# Fitting an antibody to an ArsR-type helix-turn-helix protein

Let's begin with the surface our antibody covers on its target, a bacterial ArsR-type helix-turn-helix domain protein. It centres on a helix that exposes small serines and alanines among longer side chains, and extends over the preceding loop. Every binding outcome here is a prediction, drawn from computed models of the complex.

Here is the target: MSTRQPASQLLDAGDPVLGEATALLKAMANENRLRILCLLNGTELSVSELNAKLSLSQSALSQHLAILRREGMVTTRRSSQTIYYSLQGEHAKRIIDALAKLYLA

And here is the starting Fv: VH: EVQLVESGGGLVQPGGSLRLSCAASGFTISNYIIHWVRQAPGKGLEWVAYIFLRIDLTYYADSVKGRFTISADTSKNTAYLQMNSLRAEDTAVYYCARMYFSPDSDGNYIDYWGQGTLVTVSS VL: DIQMTQSPSSLSASVGDRVTITCRASQSISDYLAWYQQKPGKAPKLLIYSATSLQSGVPSRFSGSRSGTDFTLTISSLQPEDFATYYCQQDRSTPFTFGQGTKVEIK

Modelled complex:
């Protein structure tokens, strides 16, 4: 019972880590941004391809992608005149996996 | 106060070129989607192009694709529409417009328009 | 491309009348439709966004509604300053097409 719990480790890590975790959660705290992140899991998609899979307007989609890119959640690759989006790092994937366990188990 | 002021319109022969400017004040253009919309004399509105500088996106109507280029200069807070290979059907008043975005409600709509600048293409 | 069919192309009405203008989208656009007012020699002005939401500063006599791909702008009691041309625009996906316009003339 002397093993430190994840919550205690997170609290003890201090303001820089809590700040980054909070920014991550805020970036994901929108139904359409969460859908975008799920669609990008394990693949890359252009704005047009994302728009075809969402009911969101193309202009609103572009604005959400700007938010996700600024927060370090997605990265881009340019091919000719097309920009492709994919997940940056593992944080979004791990949170999506946790949410799936919470709601679909 | 939000303002958009278009300039650079005029008379040009078919096949010619013009560059329109859209000077913005009261907001930073890189934070907004900027549209160009045109209206031929006595006709309806036609969407032309948009730019979103923050993520380097541009889109064009098929009628202008390959002939028009939208760009912006953040140091001058100004968007541009470079129009090449002009045709008589490009004759119109050209408006620039700002699109507002609310990330909390996913609202996205044009809230401010410029006064327009007239482009006349005639031989 | 998404086609927006707007009707009527023009109408005449008296001050105080209820006026209805319709737009039909050629495919689903959800609620991504805006209504604009344009007076002669002026730039368009936003009235309604997201099919039903009234823009700040627009009189409450203007309202928007949606039934599937059919959209309606209603002016509940026409005023002299409402003499203008009205346009719908879909903003679901590029190109962001407009309806043909409806000219409202006051008798």
């Amino acid at each position: 019972m002397s093993t430190r719990q994840p919550a205690s480790q997170l609290l003890d890590a201090g303001d820089p880590v809590l700040g980054e975790a909070t920014a991550l959660l805020k970036a994901m705290a929108n139904e359409n941004r969460l859908r975008i992140l799920c669609l990008l899991n394990g693949t890359e998609l252009s704005v047009s391809e994302l728009n075809a899979k969402l009911s969101l307007s193309q202009s609103a989609l572009s604005q959400h992608l700007a938010i996700l890119r600024r927060e370090g959640m997605v990265t881009t690759r340019r091919s000719s005149q097309t920009i492709y989006y994919s997940l940056q790092g593992e944080h979004a994937k791990r949170i999506i996996d946790a949410l799936a366990k919470l709601y679909l188990a | 106060e939000v303002q958009l002021v278009e300039s650079g319109g005029g008379l040009v022969q078919p096949g010619g070129s013009l560059r329109l400017s859209c000077a913005a004040s009261g907001f930073t253009i890189s934070n907004y989607i900027i549209h160009w919309v045109r209206q031929a004399p006595g006709k309806g509105l036609e969407w032309v192009a948009y730019i979103f500088l923050r993520i380097d996106l541009t889109y064009y109507a098929d009628s202008v694709k390959g002939r028009f280029t939208i760009s912006a200069d953040t140091s001058k807070n100004t968007a541009y529409l470079q129009m090449n290979s002009l045709r008589a059907e490009d004759t119109a008043v050209y408006y620039c417009a700002r699109m507002y975005f609310s990330p909390d409600s996913d609202g996205n709509y044009i809230d401010y328009w410029g006064q327009g600048t007239l482009v006349t293409v005639s031989s | 491309d998404i086609q927006m069919t707007q009707s009527p192309s023009s109408l005449s009405a008296s001050v105080g009348d209820r006026v209805t203008i319709t737009c039909r989208a050629s495919q689903s656009i959800s609620d991504y439709l805006a209504w604009y007012q344009q007076k002669p020699g002026k730039a368009p002005k936003l009235l309604i966004y997201s099919a039903t939401s009234l823009q700040s500063g627009v009189p409450s006599r203007f309202s928007g509604s949606r039934s599937g791909t059919d959209f309606t702008l209603t002016i509940s009691s026409l005023q002299p300053e409402d003499f203008a041309t009205y346009y719908c625009q879909q903003d679901r996906s590029t190109p962001f097409t407009f309806g043909q316009g409806t000219k409202v003339e006051i008798k």

Numbering runs sequentially along each chain. Antibody residues carry a VH or VL label, and unlabelled ones are the target's. We compare each variant with the running best and keep its replacements only if it comes out ahead.

## VH D56Y and VH L57Y

In CDR-H2, VH Asp56 grazes Ile83, and VH Leu57 brushes Val47 and Ser62. With tyrosine at both, the variant is predicted to bind far worse. The model cannot place it reliably, perhaps because two rings crowd this edge.

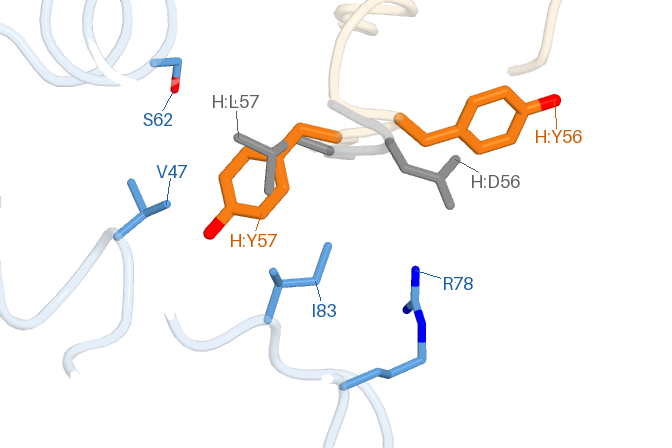
VH D56Y and L57Y, with old side chains gray and new ones orange, beside the target's Val47, Ser62, Arg78 and Ile83 in blue. Dashes in these pictures mark polar contacts in a single prediction; the text goes by what most predictions agree on, which may be fewer bonds.

## VL Y32E

VL Tyr32, in CDR-L1, lies against Leu56 and Ser57 and hydrogen-bonds to the Ser57 backbone. Glutamate comes out far behind in the prediction, with no dependable structure. It probably cannot cover this loop as the ring does.

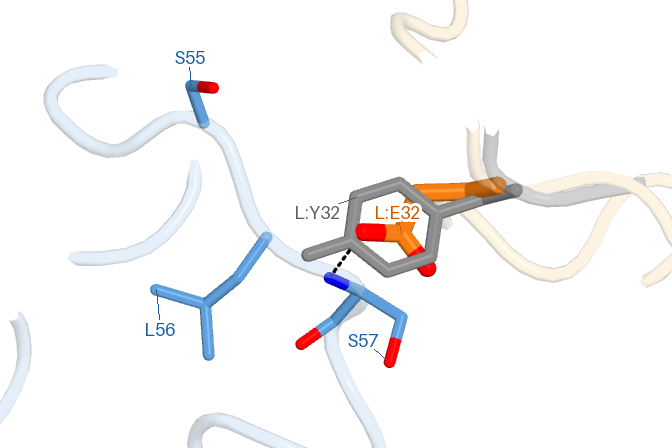
VL Y32E beside Ser55, Leu56 and Ser57.

## VH D106N

Over in CDR-H3, VH Asp106 hydrogen-bonds to Asn32 and His64 and rests against Leu56. Asparagine makes a poorer predicted binder, whose placement is uncertain. Since the shape hardly changes, the charge or the second acceptor oxygen likely matters.

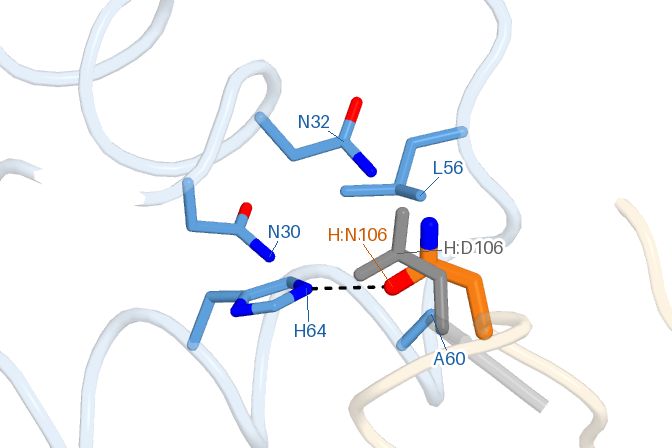
VH D106N among Asn30, Asn32, Leu56, Ala60 and His64.

## VH F101Q

VH Phe101, in the same loop, covers Ala60, Gln63 and His64 on the helix. Glutamine is predicted to be strongly deleterious. No trustworthy complex emerges, but a flexible amide is plausibly a poor substitute for a broad, nonpolar face.

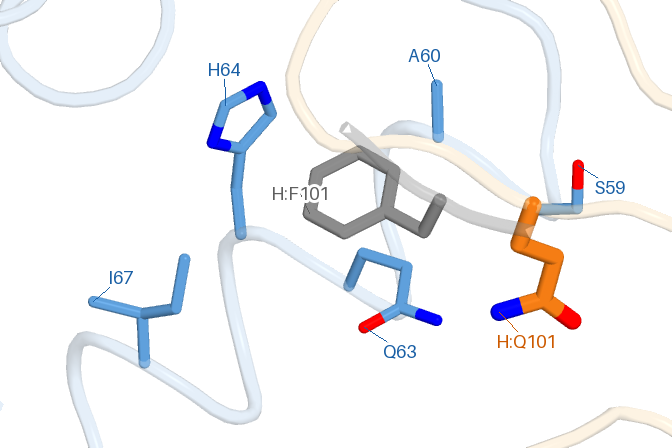
VH F101Q with Ala60, Gln63, His64 and Ile67.

## VH I33S and VL Y32Q

Now serine replaces VH Ile33, which touches Ser59 and Gln63 from CDR-H1, and glutamine replaces VL Tyr32 over Leu56 and Ser57. The pair falls far behind in the prediction, leaving the docking unresolved. Both shed nonpolar surface, so either could be responsible.

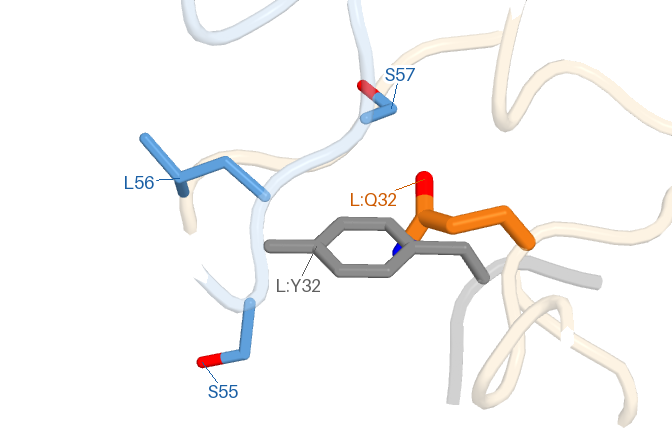
VL Y32Q next to Ser55, Leu56 and Ser57.

## VH Y59W and VL D91A

VH Tyr59 leans on Gln58, while VL Asp91, in CDR-L3, only skims Ser57 and Gln58. With tryptophan and alanine respectively, we get a much poorer predicted binder. Lacking a reliable structure, we might suspect either the added bulk or the lost carboxylate.

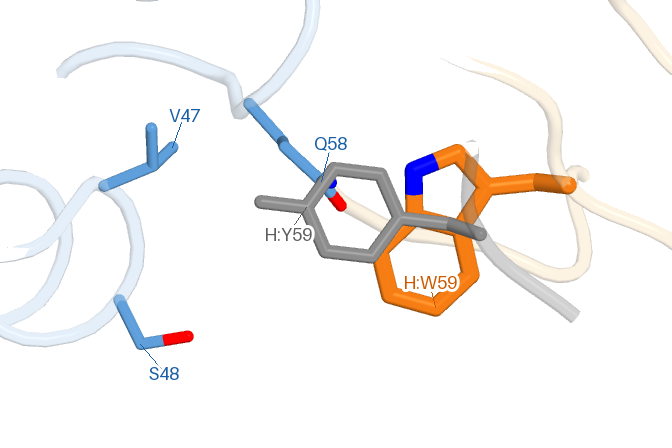
VH Y59W near Val47, Ser48 and Gln58.

## VH D56L and VL D91S

Here VH Asp56, just within reach of Ile83, becomes leucine, and VL Asp91, at the fringe of Ser57 and Gln58, becomes serine. Predicted binding is far worse, and no clear arrangement emerges. Such faint contacts don't explain the loss.

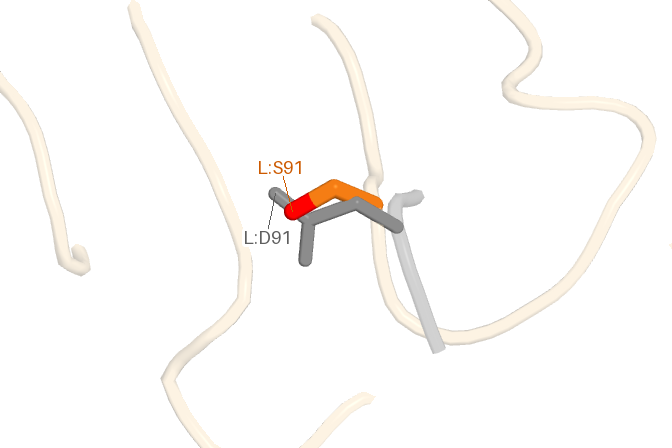
VL D91S, with no target residue near enough to draw.

## VH I55L and VL R92G

VH Ile55 sits against Ser62 and Ala66. VL Arg92 hydrogen-bonds to the Asn51 side chain and the backbones of Asn51, Leu54 and Leu56, while its main chain pairs with that of Gln58. Leucine and glycine, in that order, are predicted to be highly deleterious. The complex is uncertain; losing arginine's bonds seems the likelier cause, though the pairing leaves that open.

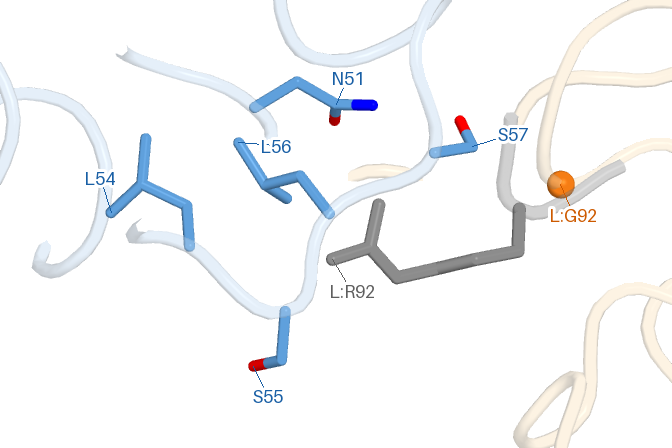
VL R92G facing Asn51 and the stretch from Leu54 to Ser57.

## VH F101W

Back to VH Phe101, over Ala60, Gln63 and His64. What about tryptophan? It comes out ahead in the prediction and enters the running best.

The larger ring keeps those partners and reaches Ile67, while VH Asp106 settles against Ala60 and His64. Some contacts go: VH Ile33 with Gln63, VH Met99 with Ser59, and the VH Pro103 backbone bond to Asn30. Given glutamine's result, broad aromatic coverage seems to be what this patch rewards.

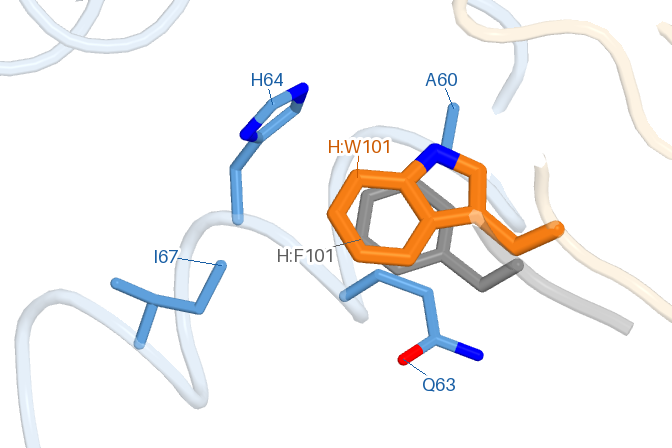
VH F101W against Ala60, Gln63, His64 and Ile67.

## VH I55R

Next, arginine replaces VH Ile55, the neighbour of Ser62 and Ala66. This variant is predicted to bind much worse and has no well-defined placement. A long, charged chain probably fits badly against these small residues.

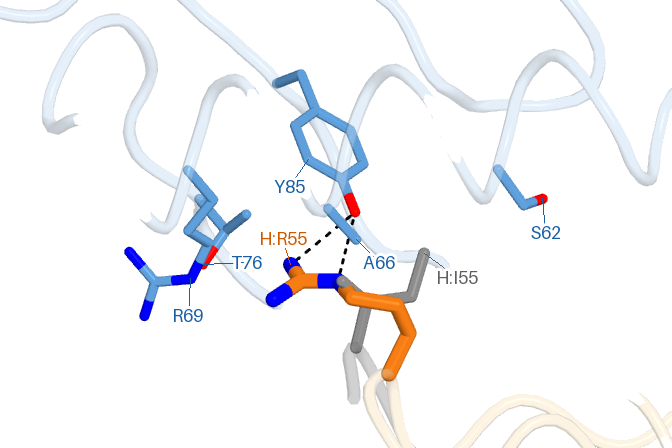
VH I55R amid Ser62, Ala66, Arg69, Thr76 and Tyr85.

## VH F52H and VH D106F

VH Phe52, spanning Ser62, Gln63 and Ala66, becomes histidine, and VH Asp106, bonded to Asn32 and His64, becomes phenylalanine. The prediction puts this far behind, without a convincing complex. A nonpolar contact turns polar and a hydrogen-bonding group disappears; either may hurt.

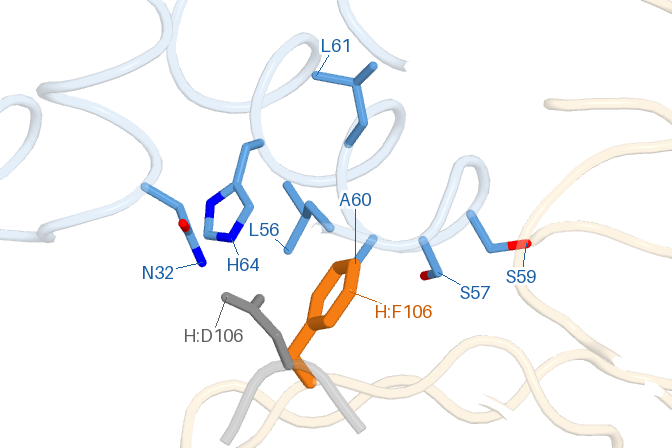
VH D106F, laid onto the earlier design's pose, near Asn32, Leu56, Ala60 and His64.

## VH R54L and VH D106N

VH Arg54 touches Ala66, close to the similarly charged Arg70. It becomes leucine, while VH Asp106, the partner of Asn32 and His64, again becomes asparagine. The result is a far poorer predicted binder, with unresolved contacts. That asparagine is unfavourable alone in the starting design, so we can't read leucine's share.

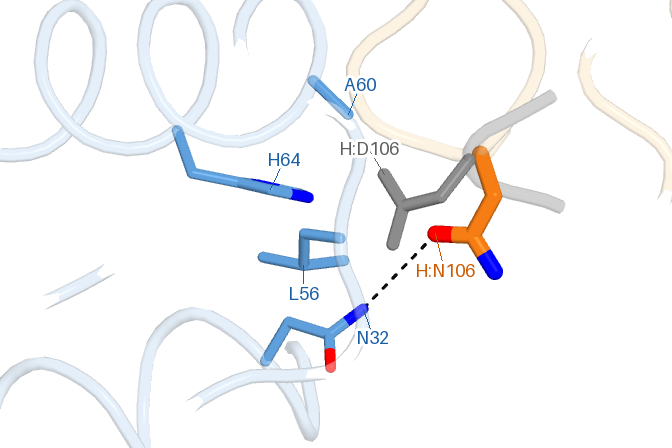
VH D106N beside Asn32, Leu56, Ala60 and His64.

## VH L57Q and VL T94Q

VH Leu57 lightly touches Val47 and Ser62, and VL Thr94 nestles against Gln58, hydrogen-bonding through both side chain and backbone. Glutamine at both is predicted to be beneficial, and we carry the pair forward.

VH Gln57 now hydrogen-bonds to Ser62, VL Gln94 keeps only the backbone bond to Gln58, and VL Asp91 gains bonds to Ser57 and Ser59. Better pairing with these serines may explain the gain, but neither replacement can claim it alone.

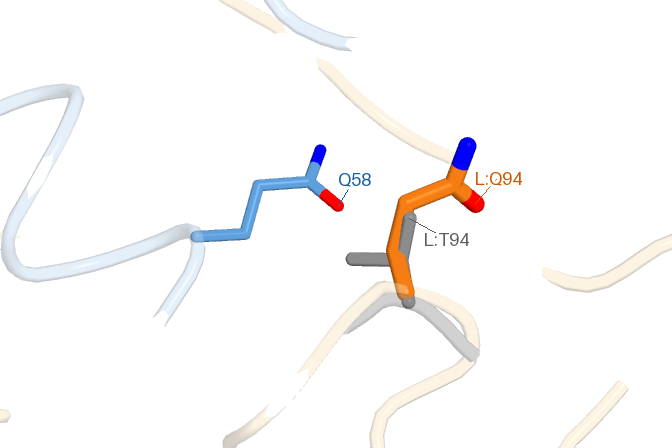
VL T94Q alongside Gln58.

## VH N108T

VH Asn108, in CDR-H3, rests on Ser59. With threonine, the variant is predicted to bind better and becomes the running best.

VH Thr108 hydrogen-bonds to Ser57 and fits against Ser59 and Ala60, so a compact hydroxyl and methyl seem well matched to the start of the helix. Farther off, VH Asp56 gains a salt bridge to Arg69, and VH Tyr59 regains contact with Gln58.

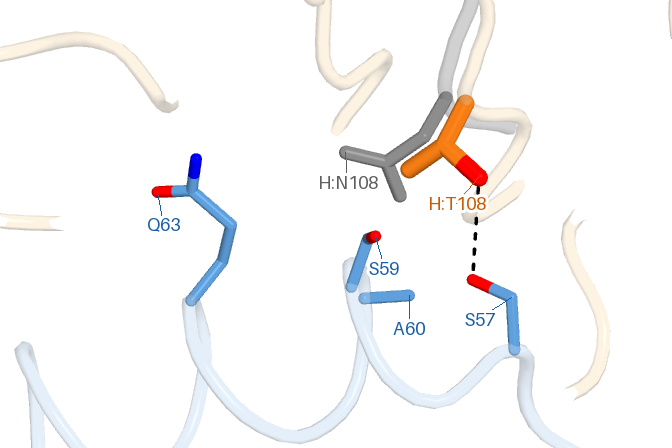
VH N108T with Ser57, Ser59, Ala60 and Gln63.

## VH I33T and VH W101F

Threonine replaces VH Ile33 beside Ser59, and VH Trp101, covering Ala60, Gln63, His64 and Ile67, returns to phenylalanine. Together they come out far behind in the prediction.

VH Thr33 only grazes Ser59 and Gln63, the smaller ring misses Ile67, and VH Asp106 loses Ala60. Thinner packing along the helix is the likely cost, from either replacement or both.

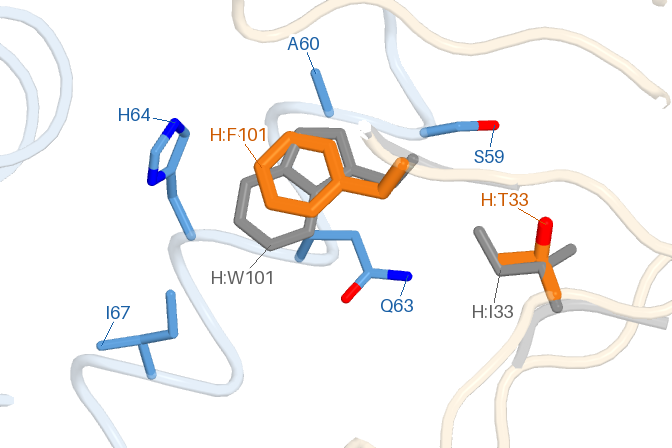
VH I33T and W101F by Ser59, Ala60, Gln63, His64 and Ile67.

## VH R54K and VH G107S

VH Arg54, now simply lying near Arg70, becomes lysine, and VH Gly107, which has no lasting target contact, becomes serine. This is a better predicted binder, so both stay.

VH Lys54 touches Ala66 and makes a backbone hydrogen bond to Arg69, though its charge remains near Arg70. VH Ser107 still has no steady partner. Lysine may fit more easily, or serine may stiffen CDR-H3; we can't separate the two.

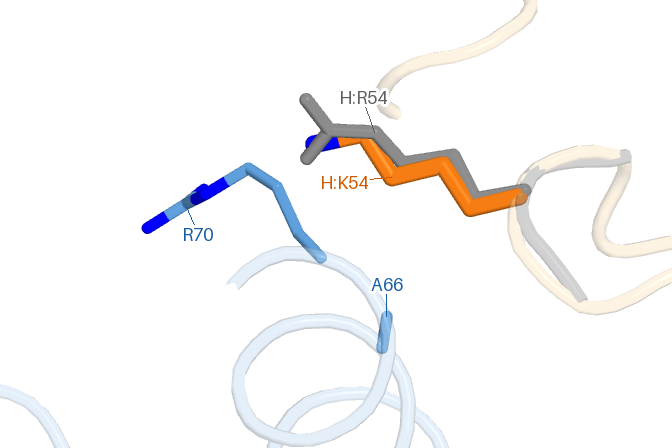
VH R54K near Ala66 and Arg70.

## What this target wants from a binder

The overall best carries VH R54K, L57Q, F101W, G107S and N108T, plus VL T94Q. It is predicted to bind far better than the start, with a confidently modelled interface.

Here is its sequence: VH: EVQLVESGGGLVQPGGSLRLSCAASGFTISNYIIHWVRQAPGKGLEWVAYIFLKIDQTYYADSVKGRFTISADTSKNTAYLQMNSLRAEDTAVYYCARMYWSPDSDSTYIDYWGQGTLVTVSS VL: DIQMTQSPSSLSASVGDRVTITCRASQSISDYLAWYQQKPGKAPKLLIYSATSLQSGVPSRFSGSRSGTDFTLTISSLQPEDFATYYCQQDRSQPFTFGQGTKVEIK

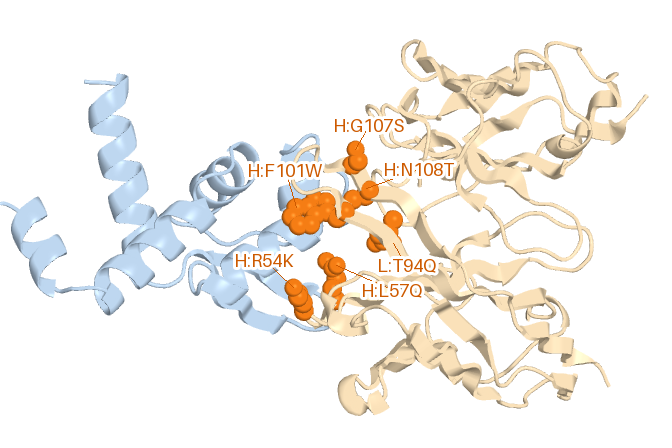
The whole final complex, target pale blue and antibody pale orange, with side chains that differ from the start as orange spheres.

So what should you take away? Along the helix, the predictions favor nonpolar cover: tryptophan at VH 101 reaching Ile67, accompanied by VH Ile33, VH Phe52 and VH Ile55. They favor aspartate at VH 106 for Asn32 and His64, and threonine at VH 108 for Ser57. Over the target's loop, they favor keeping VL Tyr32 and probably VL Arg92, both bonded to its backbone. VH Lys54, VH Gln57, VH Ser107 and VL Gln94 have support only from paired replacements.

They argue against a smaller, polar residue at VH 101, removing the carboxylate at VH 106, glutamate at VL 32 and arginine at VH 55. Be cautious with VH Asp56 and VL Asp91, too. Both look marginal at first, yet every paired variant removing either falls far behind in the prediction.